Substitutions in a minibinder against a bacterial ACT domain-containing protein

The target was a bacterial ACT domain-containing protein.

Target sequence: MRRGRRARASKWSVAIAGWNRLMVQNDCYAVGVFESVGAAERVLAALAAHEFSSEALSVVATDGPGVSDLLQKTFGACGDTLEVRVVGTLRLHGPLVEALQGTERALAEKGIAAAMPNVGFQVHDGFIFETLTKRGGVLVAIRGEPRVADALAILHAYGGGNAAIGAWTGRV

Starting minibinder: QNFHEMVAEYFENILPPTEDNLKLLGEIIKELDEKIEKYKYSPEYFEYYTRLRAVFQRAYDNMEAALNQ

Folding the sequences together gives this model.
Amino acid sequence: MRRGRRARASKWSVAIAGWNRLMVQNDCYAVGVFESVGAAERVLAALAAHEFSSEALSVVATDGPGVSDLLQKTFGACGDTLEVRVVGTLRLHGPLVEALQGTERALAEKGIAAAMPNVGFQVHDGFIFETLTKRGGVLVAIRGEPRVADALAILHAYGGGNAAIGAWTGRV
Amino acid sequence: QNFHEMVAEYFENILPPTEDNLKLLGEIIKELDEKIEKYKYSPEYFEYYTRLRAVFQRAYDNMEAALNQ
Repeated sequence: MRRGRRARASKWSVAIAGWNRLMVQNDCYAVGVFESVGAAERVLAALAAHEFSSEALSVVATDGPGVSDLLQKTFGACGDTLEVRVVGTLRLHGPLVEALQGTERALAEKGIAAAMPNVGFQVHDGFIFETLTKRGGVLVAIRGEPRVADALAILHAYGGGNAAIGAWTGRV
Repeated sequence: QNFHEMVAEYFENILPPTEDNLKLLGEIIKELDEKIEKYKYSPEYFEYYTRLRAVFQRAYDNMEAALNQ
């Protein structure tokens, strides 16, 4: 008897779907990069007002006086710091951090640009995010199906550091 | 300073001229060509990707010239 739900068949599918786990979980992020801590604070408040869970939110920025205060005010903790190739010391919060690091510590070892494909962005997107972040931009990301498009609309409405109309989401 | 100039300045200051980085810029240009075709009937997206492609093409050409001295 074939067992459509046998754990052994599912475990083989899970092993093959190691890369398929990223696709099957459909862990899409909507990303915006904000020109200042103040702009980031406003969009984070808007996301909360639209009922996005704080557990779905990530913030990545170069470490500085305003960023730790922003994280303390928004999440009740000032986040972690990490030395990141090319960019330097980042202050970090949220599920995007682990996703970018992966098992190879890609964020720390290779930088933002090389790590962004781990969460479904194309290579050029990674360079844009790294460029903006190194210049002091505050990267805000929302992990979330089914509301990724709503999150992106909010990011765009609050001036998400996106100088053009491009939508910055993992694989659309 | 506009977004495209900001991105161009980053490449000029950060990416050393190496064959690996030249190949990487070529991959980016290929991605952008695909986006331009995908959004050819969406004027705002088409303009965005076309301008972005020009930035990376300039970076590619400058790096190629530096490698070939």

All structures and effects on binding described here came from computation, and none was measured.

Variant 1 combined L15S and L32R. In the starting binder, L15 lay in a loop against target F127, and L32 in helix 2 rested on target H124. The variant was far less likely to bind, by the model, and was set aside. It had no reliable pose from which to read new contacts. Both substitutions replaced a leucine beside a target ring with a polar side chain, so lost hydrophobic packing at either site was a plausible cause.

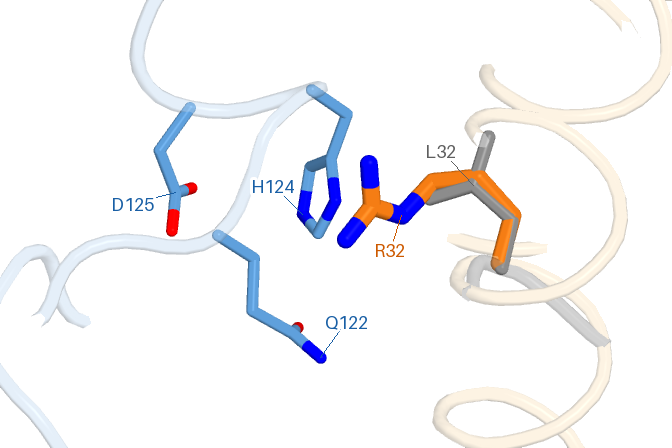
L32R near target Q122, H124 and D125, with the variant laid onto the earlier pose, the old side chain in gray, the new one in orange and target residues in blue. Only one of the repeated predictions is pictured each time, with dashes for its possible hydrogen bonds; the text follows the consensus of the predictions, so the two can differ.

Variant 2 carried L32E alone, replacing the same leucine against target H124. Predicted binding was much weaker than for the starting design, and the model could not place the binder with confidence. With both a positive and a negative residue now tried here, the position appeared to need a nonpolar surface against the histidine, though only the glutamate had been tested by itself.

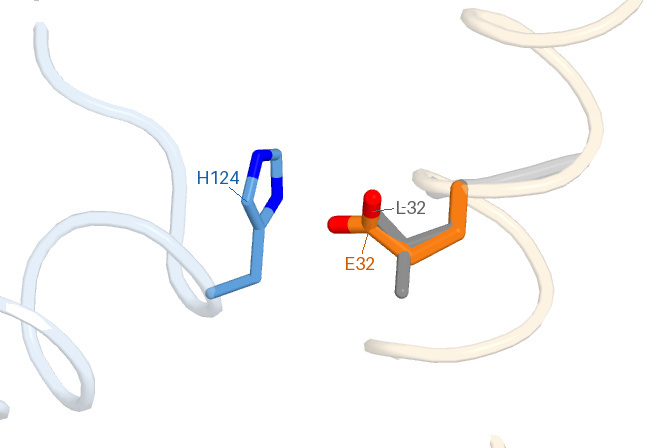
L32E beside target H124, with the variant superimposed on the earlier pose.

Variant 3 made L52F in helix 3, where the leucine only grazed target H124 and I128. The substitution was predicted to destabilize the complex greatly, and no dependable pose emerged. The larger, rigid ring may have crowded the interface or the binder's own helices.

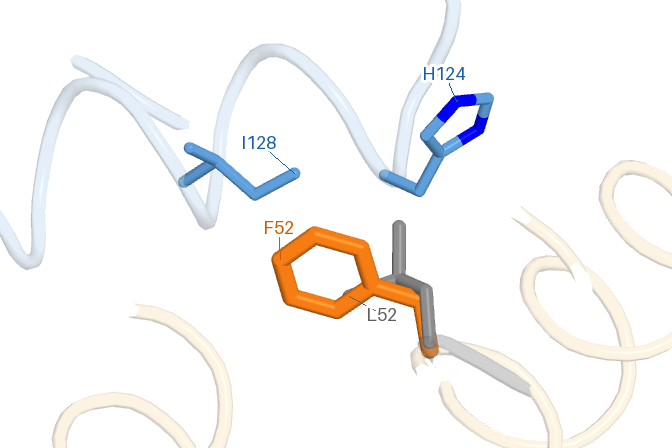
L52F near target H124 and I128, with the variant laid onto the earlier pose.

Variant 4 paired M6R with Y48F. Binder M6 in helix 1 lay against target R135, and Y48 in helix 3 against target A164 and G166. By the model, this variant was much less likely to bind than the start, and its placement was uncertain. An arginine next to R135 could have been repelled, while phenylalanine lacked the tyrosine's hydroxyl. The two effects could not be separated.

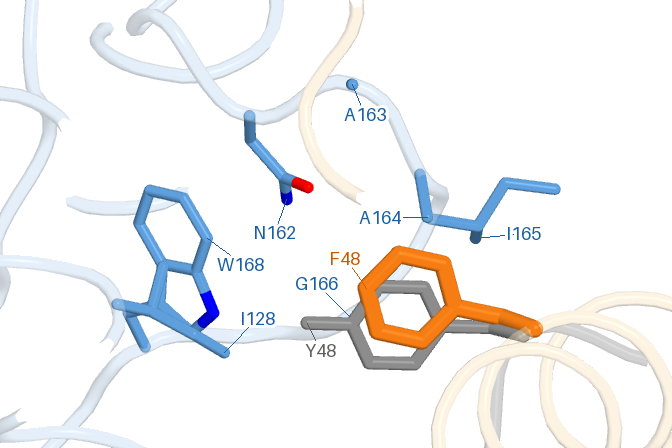
Y48F among target I128, N162, A163, A164, I165, G166 and W168, overlaid on the earlier pose.

Variant 5 carried I14W and E31V. Binder I14 in helix 1 touched target V86. E31 in helix 2 lay against target Q122 and V123 and formed hydrogen bonds with the backbone of V123 and H124 and with the H124 side chain. Predicted binding was far weaker, with no trustworthy pose. A valine side chain cannot accept those hydrogen bonds, which offered a likely explanation, although the bulky tryptophan may also have interfered.

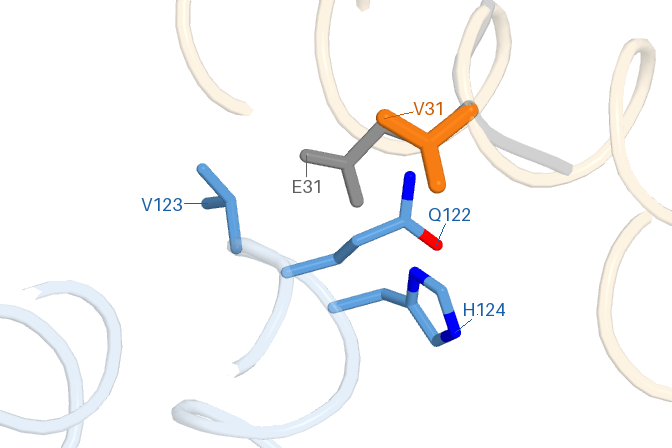
E31V beside target Q122, V123 and H124, with the variant placed on the earlier pose.

Variant 6 introduced M6W and Y48M, changing the methionine that met target R135 and the tyrosine that met target A164 and G166. It was predicted to bind much more weakly than the start, and no convincing complex was modelled. Extra bulk at position 6, loss of the flat ring at position 48, or both could have been responsible.

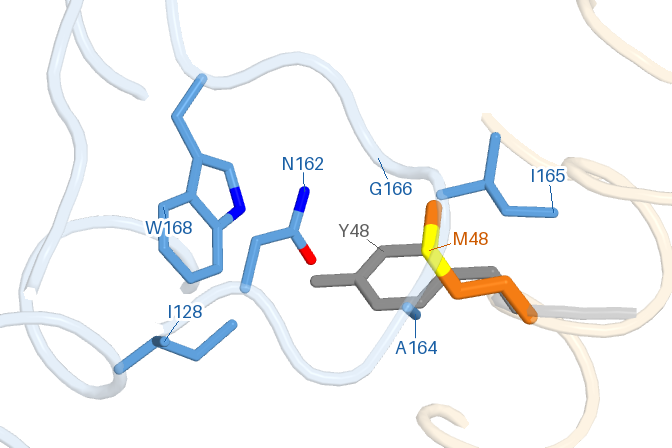
Y48M among target I128, N162, A164, I165, G166 and W168, overlaid on the earlier pose.

Variant 7 combined M6Q, at the contact with target R135, and I28L in helix 2, where the isoleucine touched target V123, H124 and F127. The model made it far less likely to bind, so the starting sequence remained the working design. The pose was too uncertain to interpret. Glutamine made position 6 more polar and leucine moved the branch point at position 28, and either might have spoiled a close fit.

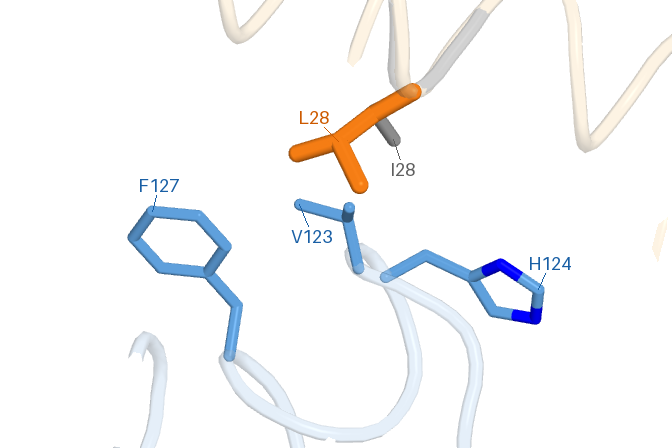
I28L near target V123, H124 and F127, with the variant laid onto the earlier pose.

Variant 8 made Y45K in helix 3, at a tyrosine with no consistent target contact. Predicted binding was much stronger, and this became the working design. The lysine only brushed target A164 and I165, but binder Y48 gained a contact with target N162, and binder Y49 one with I165. No salt bridge appeared, so the benefit probably lay in replacing a bulky ring with a flexible chain that let helix 3 settle against this target loop.

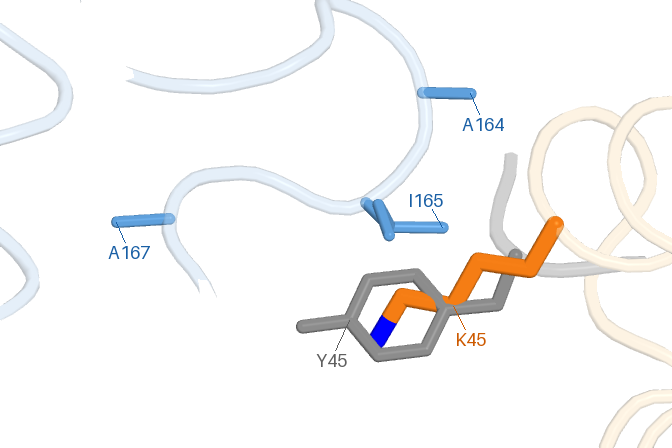
Y45K near target A164, I165 and A167.

Variant 9 added L25I in helix 2, where the leucine made no lasting contact with the target. Predicted binding was about the same as for the working design, and the substitution was not kept. The isoleucine also stayed clear of the target, consistent with a conservative exchange that left the interface alone.

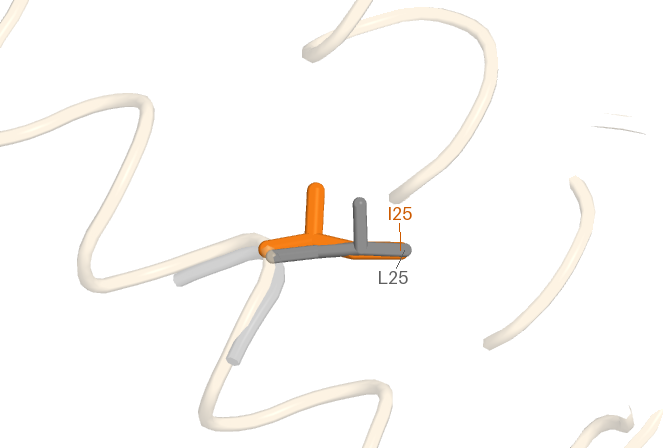
L25I in the binder, with no target residue close enough to be drawn.

Variant 10 made K45W, replacing the lysine that lightly touched target A164 and I165. It was predicted to destabilize the complex severely, and K45 stayed. There was no reliable pose, but tyrosine and tryptophan had now both fared much worse than lysine, suggesting that a large aromatic group fitted poorly beside this loop.

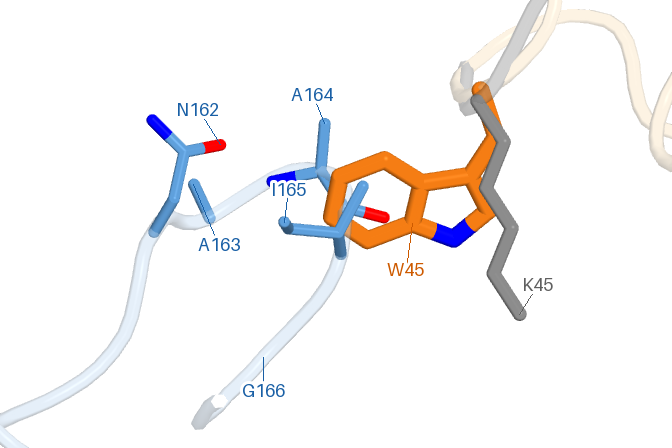
K45W beside target N162, A163, A164, I165 and G166, overlaid on the earlier pose.

Variant 11 carried L24M and K35Q, both in helix 2. L24 rested on target V123 and F127, while K35 skimmed target Q122, H124 and V172. The variant was predicted to bind more weakly and was dropped. M24 kept both of the leucine's partners and Q35 formed a hydrogen bond to Q122, but binder F3 lost its contact with target L132. These contacts did not clearly explain the decline or assign it to either substitution.

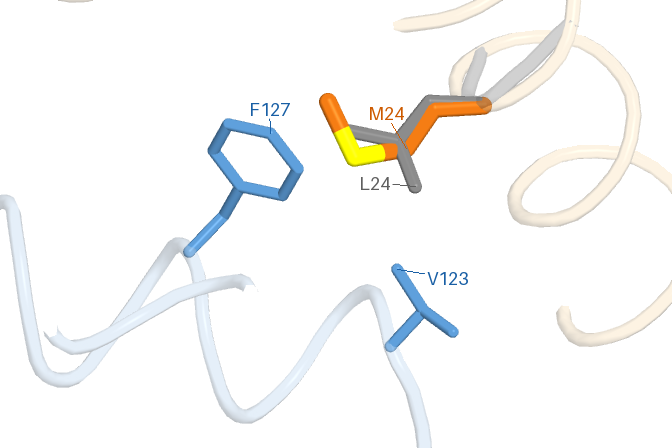
L24M against target V123 and F127, with the old binder laid onto the new pose.

Variant 12 combined L24V and E31N, shortening the leucine on target V123 and F127 and the glutamate hydrogen-bonded to target V123 and H124. Predicted binding was far weaker than for the working design. V24 still reached F127 but lost V123, and N31 had no persistent target contact. Asparagine can form hydrogen bonds, but it was probably too short to reach the target backbone, and it lacked the charge that suits glutamate to backbone NH groups. Both substitutions may have contributed.

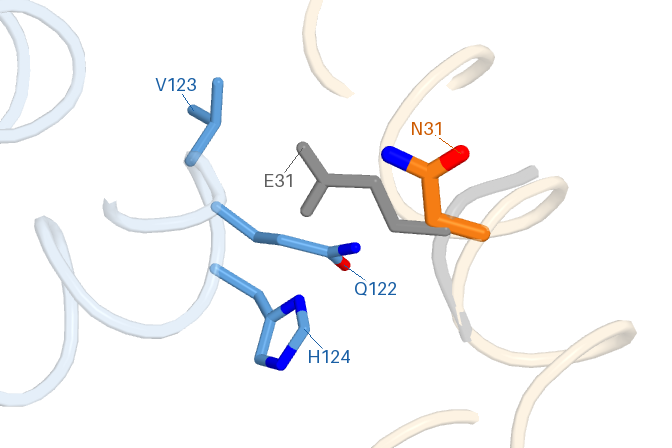
E31N near target Q122, V123 and H124.

Variant 13 made L24D alone, again replacing the leucine against target V123 and F127. It was predicted to bind more weakly, and L24 was retained. The aspartate made no stable contact with the target, as might be expected of a short, charged side chain at a hydrophobic patch. Losing this packing cost less than the pair in variant 12, which hinted that E31N had been the more damaging substitution there.

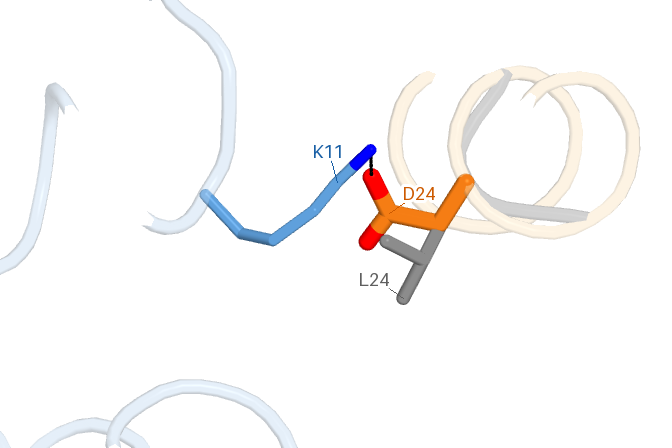
L24D and target K11, with the old binder laid onto the new pose.

Variant 14 paired L25I with I28G in helix 2. L25 had no regular target contact, whereas I28 lay against target V123, H124 and F127. The variant was predicted to bind much more tightly and became the working design, with both substitutions joining Y45K. G28 only just reached V123 and H124, and I25 now met F127. In helix 1, F3 gained target N162 and W168, and V7 gained target I128. Contacts between binder M6 and target L132 and between binder Y48 and target N162 were lost.

Because L25I alone had made little difference in the same background, the gain pointed to I28G, possibly with help from I25 in its new setting. Glycine usually costs helix stability, but here removing a branched side chain may have let the binder sit closer and brought other residues into contact. Leucine, tried in variant 7, would have offered no such room.

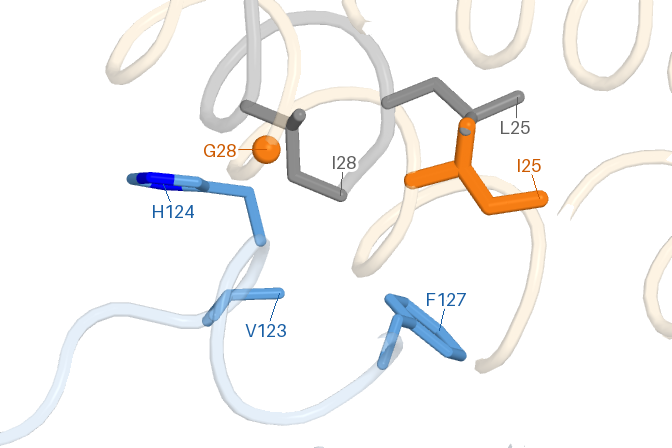
I28G and L25I beside target V123, H124 and F127.

Variant 15 carried V7I and E27Q. V7 in helix 1 touched target I128 and T131, and E27 in helix 2 grazed target V123. Predicted binding was essentially unchanged, and neither substitution was carried forward. I7 kept the same partners, and Q27 rested more fully on V123. Binder Q1 gained a hydrogen bond to target R135, and M6 and Y48 regained target L132 and N162, respectively. Meanwhile, binder F3 lost those same target residues, and binder L24 lost target A113. The gains and losses apparently balanced.

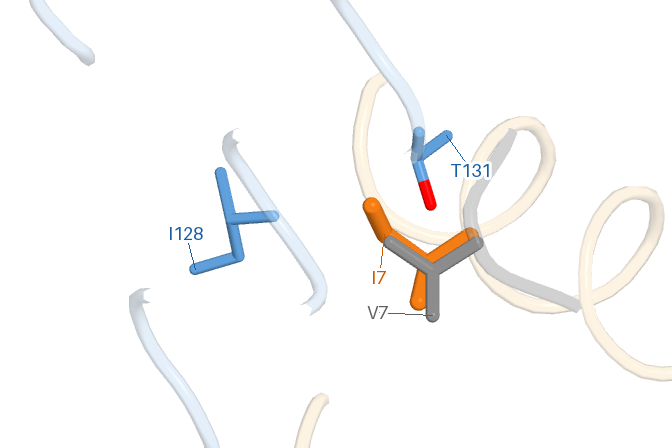
V7I against target I128 and T131.

Variant 16 made E44F in helix 3, where the glutamate had only glancing contact with target A163 and A164. By the model, it was about as likely to bind as the working design, which was left unchanged. The phenylalanine merely brushed A164, and binder L24 lost target A113. The position seemed too peripheral for a hydrophobic ring to bury useful surface.

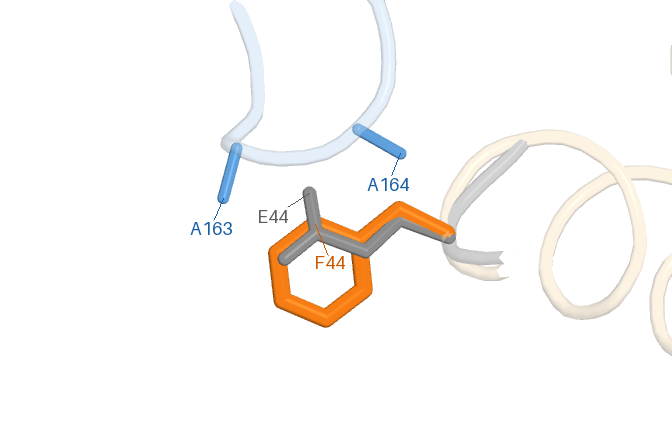
E44F near target A163 and A164.

The best design overall was variant 14, carrying L25I, I28G and Y45K. It was predicted to bind far more tightly than the start, and its interface was modelled with confidence.

Final sequence: QNFHEMVAEYFENILPPTEDNLKLIGEGIKELDEKIEKYKYSPEKFEYYTRLRAVFQRAYDNMEAALNQ

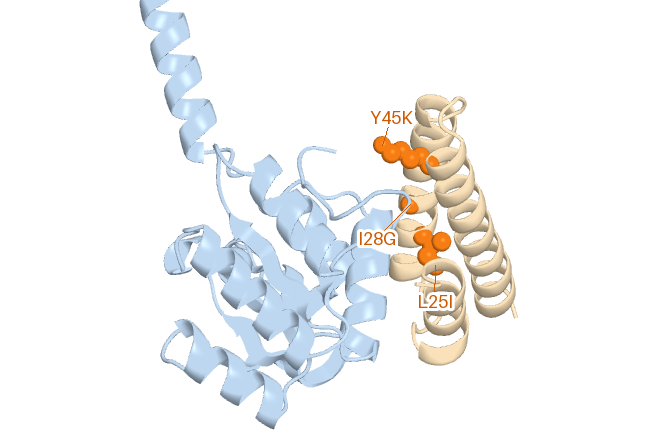
The whole final complex, with the target in pale blue, the binder in pale orange and the substitutions L25I, I28G and Y45K as orange spheres.

The predictions favored a binder that covered the target's helical surface from V123 to R135 with mostly hydrophobic side chains. Binder F11, L15, L24, I25 and F56 surrounded target F127, while F3 and V7 covered target I128, and L32, K35 and F56 met target H124. The polar position with the most support was binder E31, whose long acidic side chain reached the backbone of target V123 and H124, although it was never changed alone. Binder E9 formed a salt bridge with target R135 and binder Y10 a hydrogen bond with target E130, but neither was varied. On helix 3, Y48 and Y49 lay against the target loop around I165.

The predictions also favored leaving room, with glycine at binder position 28 alongside I25, and a flexible lysine at 45. They favored keeping leucine at 24, 32 and 52 and, on the weaker evidence of paired substitutions, keeping M6 and Y48. They argued against charge at 32, aspartate at 24, shorter neutral residues at 31, and large aromatic rings at 45 or 52.